Client: What is the target, and where does the binder sit?

Consultant: It is a two-component response regulator from Sulfurovum sp., possibly just one domain. An antibody Fv is modelled against a helical face and the neighbouring loops and strands. All structures and outcomes here are computed predictions, unverified by experiment.

Client: The target sequence is: MSLKNFGAKTILIAEDDTFNMQLLQALLANISTFKTIPSYDGAEALEILNSSGTEIDMILLDIRMPIMTGEEFLKEIKGNTALSDIPVLVISVDQDNEAELREMGAVDFIQKPFDINDLEKKISAAFGESN

The starting binder is: VH: QVQLVESGGGLVKPGGSLRLSCAASGFTFSNGFMSWVRQAPGKGLEWVGRILIKALNYTTDYAAPVKGRFTFSRDDSKNTLYLQMSSLKTEDTALYYCTTVYQNEGMFGDTEFYWGQGTLVTVSS VL: DIQMTQSPSSLSASVGDRVTITCRASQSISRNLNWYQQKPGKAPKFLIYASRNRYGGVPSRFRGSGSGTDFTLTISSLQPEDFATYYCQQDTYSSSTFGQGTKVEIK

Folding the sequences together gives this model.
């Protein structure tokens, strides 16, 4: 029993690629009972967080996005005490940038390309299979 | 460079059948979500349907006007998309484009969009 | 099926004009809305994806906006190469549909 054990968590997905978004939502629907909220650029993701942030349990963040980069987005949410405790799992990060993104508050990373098993493990660890 | 080359268009009578092909090159075809889009002469674009990749079980979706009459298939070993048309009607007359949404590094890679030049299907008595 | 209603069906404009084209979905489609440009005898060219995001190489004078049911493509200063027909497309999990098109003609 994979991510279904966590119940109906709400995941904000920030990803500009509409086909990657559809694939992520389909994978999560298959292995979890999560609700997913799509956003297709950093400014849209921030708008959703400013209006509904207390209902968001985790952010899946593609660091490469138009209009507002994932790094700019991460700085914005970590500078906001109402939002700073939301765990951010970063997708599509160069290994050299991970130390900097951890300092900004990212809890973990999924490097592209990845499969359903990688996604499941990283999300499970971020929610509290923590040791 | 990416190329999509449609073939198999022609003149056919109402009620007839026709098979279109789309030969692909310049990309990893098995990573492409393949679609047909048609355009009647002097008219707008109309989505016909889509066939997904192997990892998504080659799932197909069709526009309502063609559902039950058109069947998509693909042969990844031949880099070819097929459209089998049956029970053709005069309103099926159009230029048929092959299109792809191609992810160049596999799933979750960067997505690119390509169109062919089209093959003309005329359904007329 | 989701129906896409595009407006206007045609317009006449001069170089330098600001042009606005709208597209309305029969039900909410979030930001799953693309814009295309097509010139006579050519395959359509991809302009905007996810309602607001310019495809690579598309000039900044093209701006998309909207979410839910109401979407807009704006060309801030029309250039000679922009006289074409423009289409919106919704593209969700199970289906896709195009708007009827908007022909932008030289005045």
């Amino acid at each position: 029993m994979s991510l279904k054990n966590f119940g109906a968590k709400t995941i904000l997905i920030a990803e500009d690629d509409t086909f990657n978004m559809q694939l992520l939502q389909a994978l999560l629907a298959n292995i979890s009972t999560f609700k997913t909220i799509p956003s297709y650029d950093g400014a849209e993701a921030l708008e959703i967080l400013n209006s509904s942030g207390t209902e968001i349990d985790m952010i899946l963040l593609d660091i490469r996005m138009p209009i507002m980069t994932g790094e700019e987005f991460l700085k914005e949410i970590k500078g906001n005490t109402a939002l700073s405790d939301i765990p951010v799992l970063v997708i599509s990060v160069d290994q050299d940038n991970e130390a900097e993104l951890r300092e900004m508050g990212a809890v973990d990373f999924i490097q592209k390309p990845f499969d359903i098993n990688d996604l499941e493990k990283k999300i499970s660890a971020a929610f509290g299979e923590s040791n | 460079q990416v190329q999509l080359v449609e073939s198999g268009g022609g003149l056919v009578k109402p009620g007839g059948s026709l098979r279109l092909s789309c030969a692909a090159s310049g990309f990893t075809f098995s990573n492409g979500f393949m679609s047909w889009v048609r355009q009647a002469p002097g008219k707008g674009l109309e989505w016909v349907g889509r066939i997904l990749i192997k990892a998504l079980n080659y799932t197909t979706d069709y526009a309502a006007p063609v559902k039950g009459r058109f069947t998509f298939s693909r042969d990844d070993s031949k880099n070819t998309l097929y459209l089998q048309m049956s029970s053709l009607k005069t309103e099926d007359t159009a230029l048929y484009y092959c299109t792809t949404v191609y992810q160049n590094e596999g799933m979750f890679g960067d997505t690119e969009f390509y169109w062919g030049q089209g093959t003309l299907v005329t359904v007329s008595s | 099926d989701i129906q896409m209603t595009q407006s206007p069906s045609s317009l006449s404009a001069s170089v330098g004009d600001r042009v606005t084209i709208t597209c309305r979905a029969s039900q909410s489609i979030s930001r799953n809305l693309n814009w295309y440009q097509q010139k006579p005898g050519k395959a359509p060219k991809f302009l905007i994806y996810a309602s607001r995001n310019r495809y690579g190489g598309v000039p900044s004078r093209f701006r998309g906006s909207g979410s839910g049911t109401d979407f807009t493509l704006t060309i801030s200063s029309l250039q000679p190469e922009d006289f074409a027909t423009y289409y919106c497309q919704q593209d969700t999990y199970s289906s896709s549909t195009f708007g009827q098109g908007t022909k932008v003609e030289i005045k």

Consultant: H: and L: mark the binder's heavy and light chains, each numbered sequentially. Unprefixed residues are the target's. Each round is compared with the best design so far.

Client: Should I prioritize H:threonine 111 to leucine with L:tyrosine 93 to aspartate?

Consultant: No, predicted binding falls sharply. H:Thr111, in CDR-H3, hydrogen-bonds to Asp17, and L:Tyr93, in CDR-L3, rests on Gln22 and Ala26. Losing a hydroxyl and a ring could both hurt, but the new complex is too uncertain to interpret.

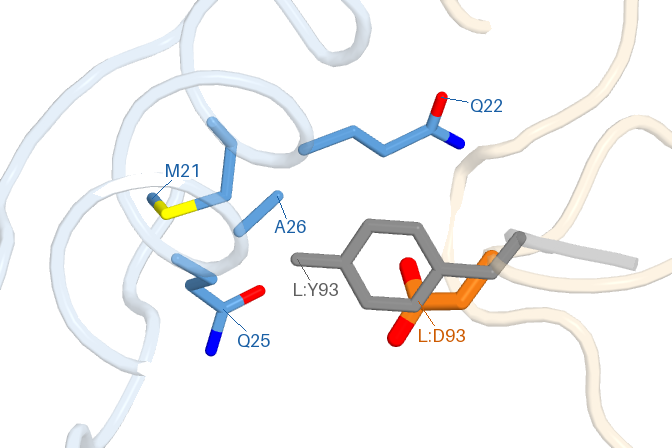
L:tyrosine 93 to aspartate near Gln22 and Ala26, with the old side chain gray, the new one orange and target residues blue. Here and below, any dashes link polar atoms that lie close in one sampled model; the description keeps to bonds found in a majority of the models.

Client: Tell me whether L:arginine 31 to asparagine with L:tyrosine 93 to serine binds better or worse.

Consultant: Worse, by prediction. In CDR-L1, asparagine still meets Tyr40 but loses the salt bridge to Asp41, while serine gives up most of the ring's packing. A new hydrogen bond from L:Ser30 to Glu44 apparently cannot compensate.

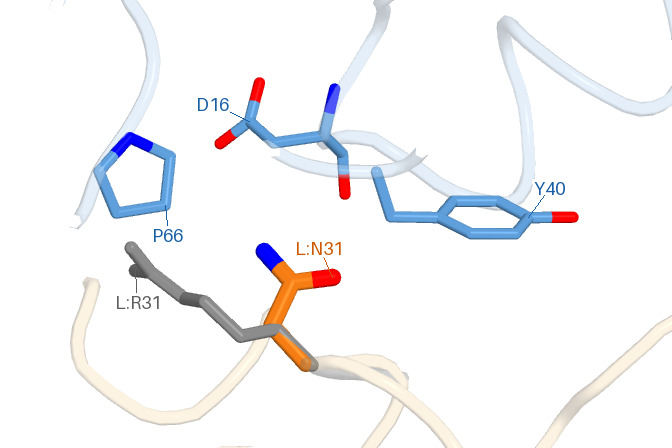
L:arginine 31 to asparagine near Asp16 and Tyr40, with the old binder overlaid on the new pose.

Client: Do H:methionine 107 to isoleucine, L:arginine 31 to asparagine and L:leucine 33 to alanine damage the interface?

Consultant: Yes, binding likely suffers. In CDR-H3, isoleucine trades Leu23 for Leu27, Phe114 and Asp115, adding a backbone hydrogen bond. But the Asp41 salt bridge goes again, as does L:Asp91's bond to Gln22. L:33 has no steady contact either way.

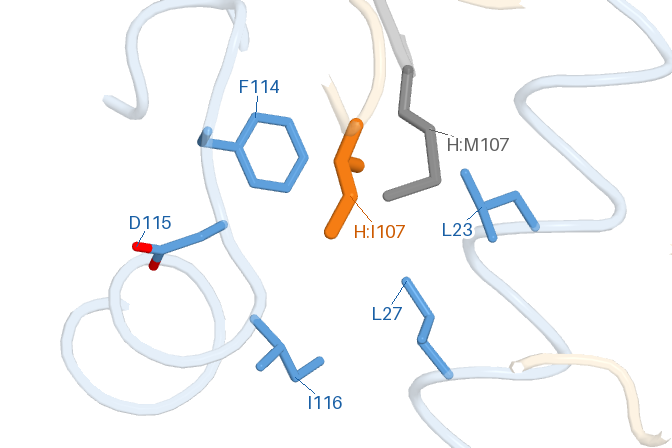
H:methionine 107 to isoleucine near Leu23, Leu27 and Phe114.

Client: Is H:glutamate 105 to isoleucine with L:serine 30 to lysine worth prioritizing?

Consultant: No, expected binding falls. H:105 loses a faint touch on Pro113, and L:30 goes from grazing Tyr40 to grazing Ile37 and Pro38. Such marginal contacts do not explain the decline.

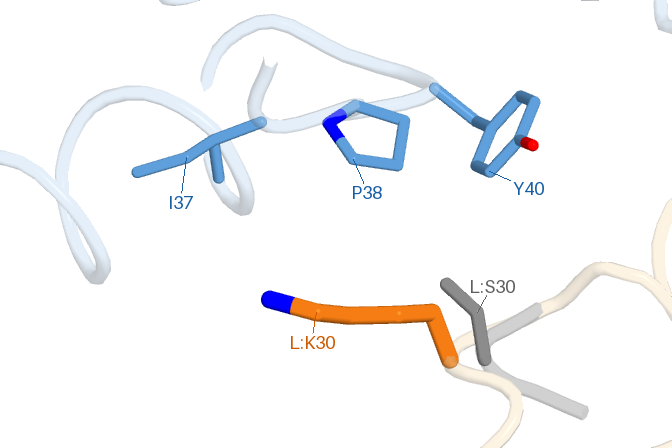
L:serine 30 to lysine near Ile37, Pro38 and Tyr40.

Client: Is binding better or worse with L:arginine 31 to glutamate and L:aspartate 91 to glutamine?

Consultant: Worse, in the model. Glutamate loses both Tyr40 and Asp41, plausibly because it brings negative charge to an acidic patch. L:Gln91 keeps the bond to Gln22, which uses the binder's backbone.

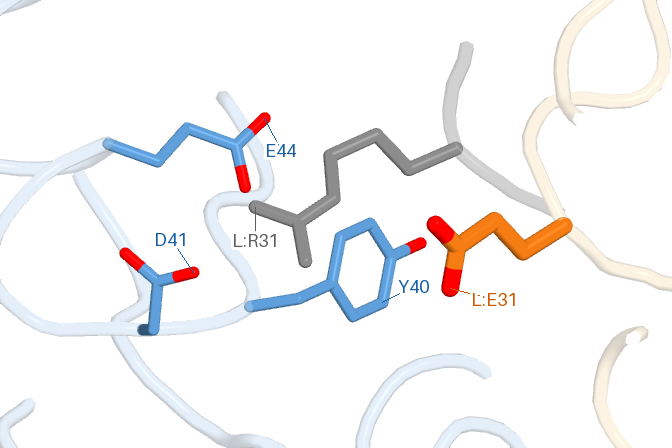
L:arginine 31 to glutamate near Tyr40, Asp41 and Glu44.

Client: Would L:arginine 54 to leucine with L:tyrosine 93 to phenylalanine harm the interface?

Consultant: No, they likely benefit binding, and both carry forward. Phenylalanine packs against Phe19, Gln22 and Leu23, with a backbone bond to Gln22. Shedding the hydroxyl may suit this largely hydrophobic helix face. L:54, in CDR-L2, makes no steady contact, though an indirect contribution remains possible.

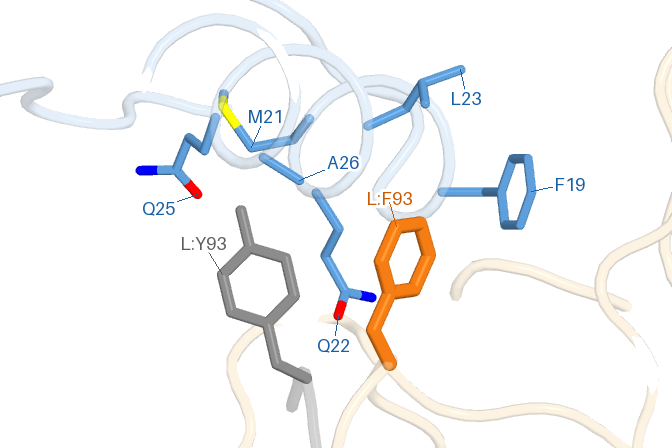
L:tyrosine 93 to phenylalanine near Phe19, Gln22 and Leu23.

Client: Should I prioritize H:leucine 56 to valine with L:serine 30 to tyrosine?

Consultant: Yes, predicted binding rises, making this the best design so far. In CDR-H2, the shorter valine still covers Ala26 and Leu27. Tyrosine lays a broad ring on Ile37 and Pro38, where serine only brushed Tyr40. The binder also shifts: H:Gln103 and H:Thr111 gain bonds to Asp17, while H:Met107 leaves Phe114 and Asp115. Either substitution could be responsible.

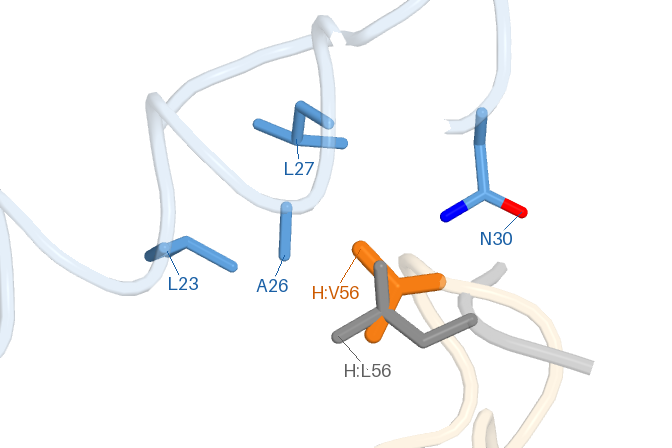
H:leucine 56 to valine near Ala26 and Leu27.

Client: Tell me whether H:tyrosine 102 to phenylalanine with L:serine 51 to alanine helps or hurts.

Consultant: Neither; computed binding looks about equal, so they are not kept. Both rings only skim Phe19, and L:51 stays off the target. Neither hydroxyl seems important.

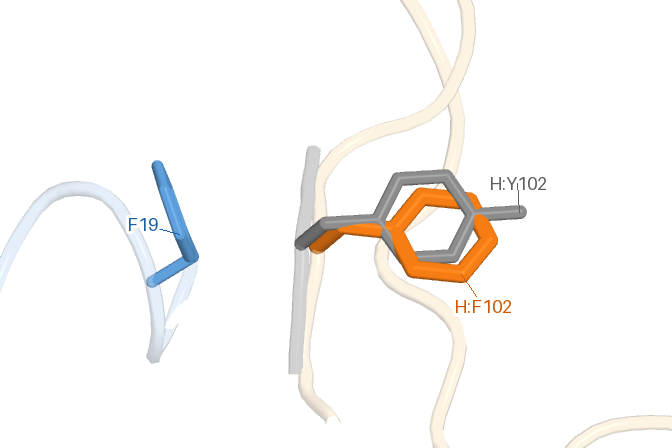
H:tyrosine 102 to phenylalanine beside Phe19.

Client: Do H:threonine 111 to lysine and L:arginine 31 to leucine damage the interface?

Consultant: Yes, binding likely suffers badly. Lysine makes a salt bridge to Asp17 and a hydrogen bond to Asn20, but the binder moves and H:Gln103 loses Asp17 and Phe19. Leucine retains Tyr40 while forfeiting arginine's salt bridges, which by now reach both Asp41 and Glu44. One new charge pair apparently cannot repay those losses.

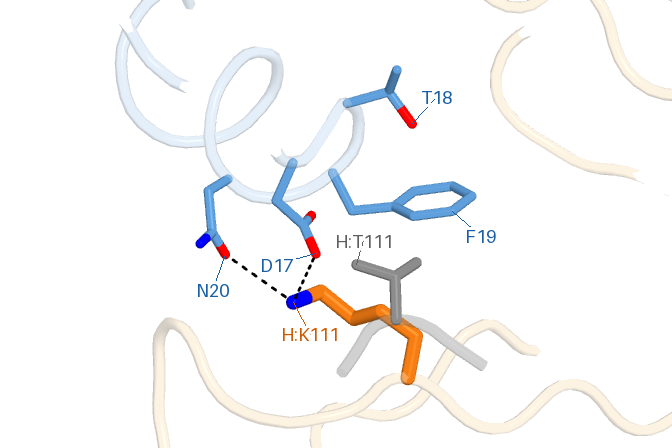
H:threonine 111 to lysine near Asp17, Phe19 and Asn20.

Client: Should I prioritize H:glycine 106 to glutamate, H:methionine 107 to asparagine and L:serine 94 to threonine?

Consultant: No particular reason; predicted binding is about unchanged, and the best design so far stands. In this pose, none of these positions holds a steady target contact, before or after.

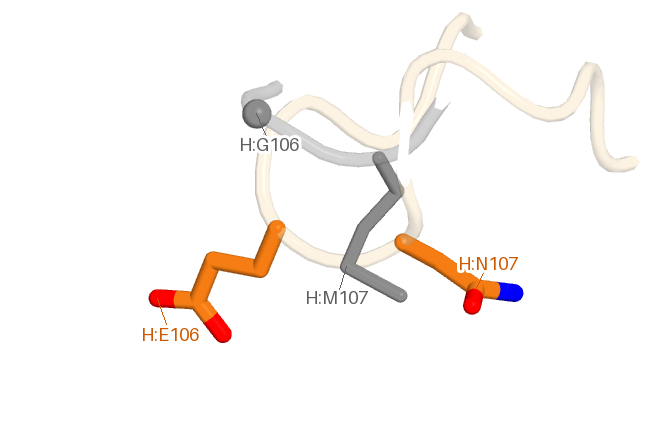
H:methionine 107 to asparagine and H:glycine 106 to glutamate, with no target residue close enough to draw.

Client: Better or worse with H:isoleucine 53 to valine, H:threonine 111 to serine and L:threonine 92 to aspartate?

Consultant: Better, by prediction, and all three are kept. Threonine bonded only to Asp17; serine binds it through both side chain and backbone, and also bonds to Phe19's backbone. Dropping a methyl may let the loop settle closer, as H:Met107 gains backbone bonds to Asn20 and Lys112. This comes despite H:Asp110 nearing the like-charged Asp17. H:Val53 eases off Leu23, and L:92 still just grazes Gln22. Serine is the likeliest contributor, but is not tested alone.

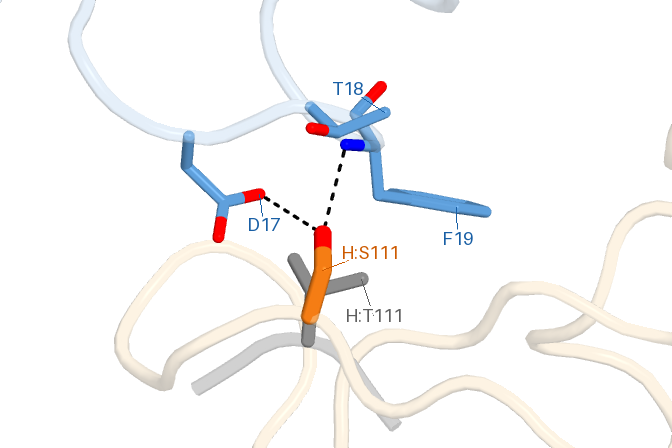
H:threonine 111 to serine near Asp17, Thr18 and Phe19.

Client: Would H:phenylalanine 113 to leucine, L:alanine 50 to tyrosine and L:phenylalanine 93 to tyrosine hurt the interface?

Consultant: Yes, binding likely suffers. H:Leu113 loses Thr18, while L:Tyr50 reaches beyond Tyr40 to Asp16 and Thr18. Its bulk may disturb CDR-H3, where H:Gln103 loses Asp17 and H:Met107 loses Asn20. L:93 keeps the same partners, so its contacts do not explain the drop.

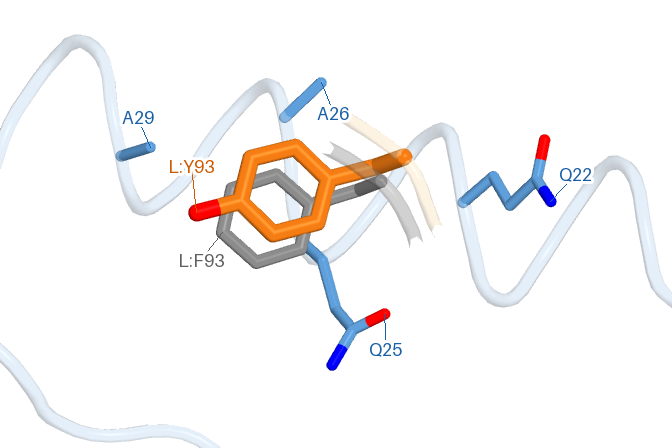
L:phenylalanine 93 to tyrosine near Gln22, Gln25, Ala26 and Ala29.

Client: Should I prioritize H:phenylalanine 33 to glutamine, H:valine 56 to phenylalanine and H:glutamine 103 to valine?

Consultant: No, expected binding falls steeply. In CDR-H1, glutamine keeps Leu23 but loses the ring's contacts with Phe19 and Gln22. Valine cannot supply H:Gln103's hydrogen bonds to Asp17 and Asn20. H:Phe56 leaves Ala26 and stretches toward Phe114 and Ile116, but that wider reach seems a poor trade.

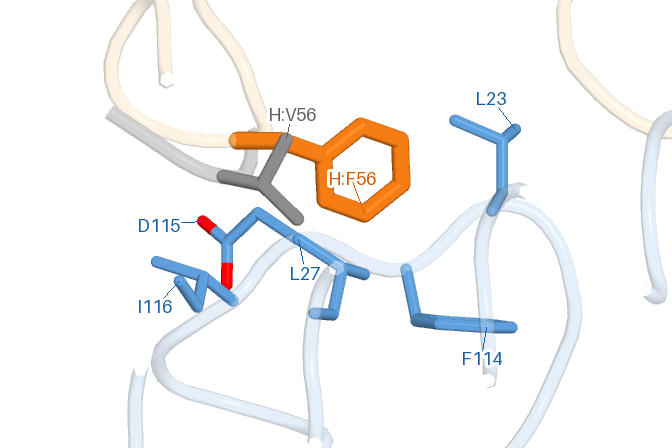
H:valine 56 to phenylalanine near Leu27, Phe114 and Ile116, with the old binder overlaid on the new pose.

Client: Tell me how binding fares with H:valine 56 to leucine and H:methionine 107 to isoleucine.

Consultant: Far worse, in the model. Leucine swaps Ala26 for Leu23. Methionine now lies along Lys112, Pro113 and Phe114, whereas isoleucine only skims the latter two and loses both backbone bonds. In this pose, a branched side chain may seat the loop less well.

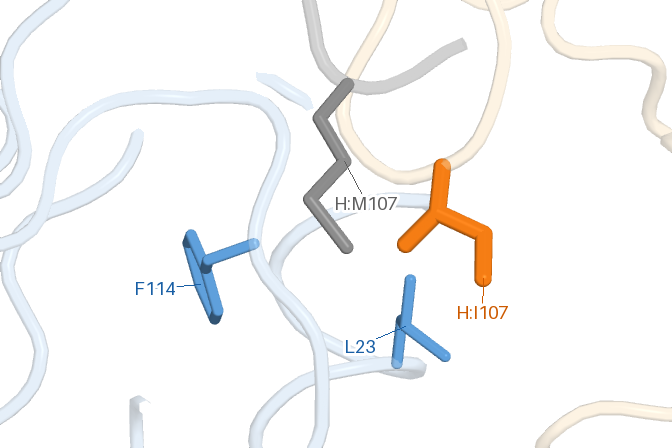
H:methionine 107 to isoleucine near Leu23 and Phe114, with the old binder overlaid on the new pose.

Client: Do H:methionine 107 to asparagine, H:serine 111 to valine and L:aspartate 92 to leucine damage the interface?

Consultant: Yes, binding likely suffers greatly. Asparagine keeps only its packing on Lys112. Valine touches Phe19 but loses all of serine's hydrogen bonds, and L:92 loses a faint Gln22 contact. Asparagine seemed harmless when H:107 was off the target, so a substitution's cost may depend on the pose.

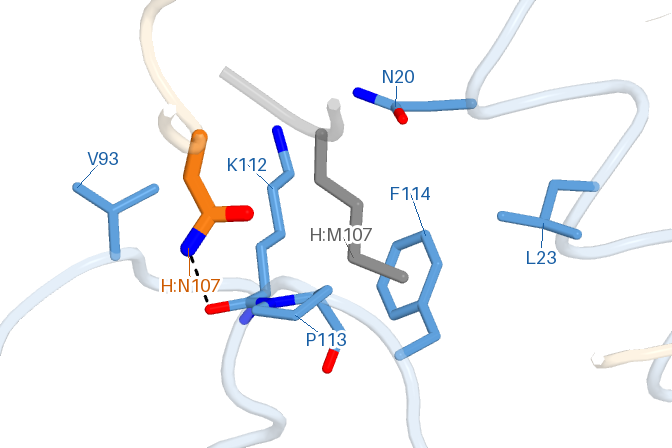
H:methionine 107 to asparagine near Lys112, Pro113 and Phe114.

Client: Which design is best overall?

Consultant: The one carrying H:Val53, H:Val56, H:Ser111, L:Tyr30, L:Leu54, L:Asp92 and L:Phe93. It is predicted to bind far better than the start, with a confidently modelled interface.

Its sequence is: VH: QVQLVESGGGLVKPGGSLRLSCAASGFTFSNGFMSWVRQAPGKGLEWVGRILVKAVNYTTDYAAPVKGRFTFSRDDSKNTLYLQMSSLKTEDTALYYCTTVYQNEGMFGDSEFYWGQGTLVTVSS VL: DIQMTQSPSSLSASVGDRVTITCRASQSIYRNLNWYQQKPGKAPKFLIYASRNLYGGVPSRFRGSGSGTDFTLTISSLQPEDFATYYCQQDDFSSSTFGQGTKVEIK

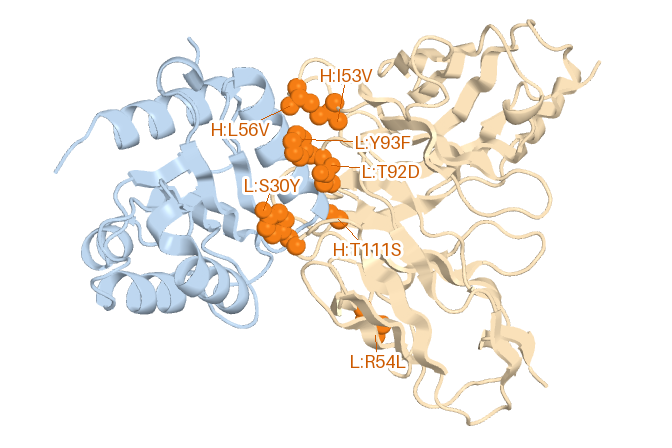
The whole final complex, with the target pale blue, the binder pale orange and side chains differing from the start as orange spheres.

Client: What does this target want from a binder?

Consultant: The predictions favor small polar and hydrogen-bonding partners around Asp17 and Asn20: serine at H:111 and glutamine at H:103. They favor arginine at L:31 against Asp41 and Glu44, with L:Arg52 also pairing with Asp41.

On the helix from Phe19 to Ala29, they favor phenylalanine at H:33 and L:93 and a compact valine at H:56. Tyrosine at L:30 covers Ile37 and Pro38, while H:Met107 and H:Phe108 pack along the Lys112 loop.

They argue against removing L:31's positive charge, putting long or purely hydrophobic side chains at H:111, stripping the ring from L:93, enlarging H:56, or replacing H:Met107 once it engages the target. Because the substitutions came in groups, each preference remains an inference.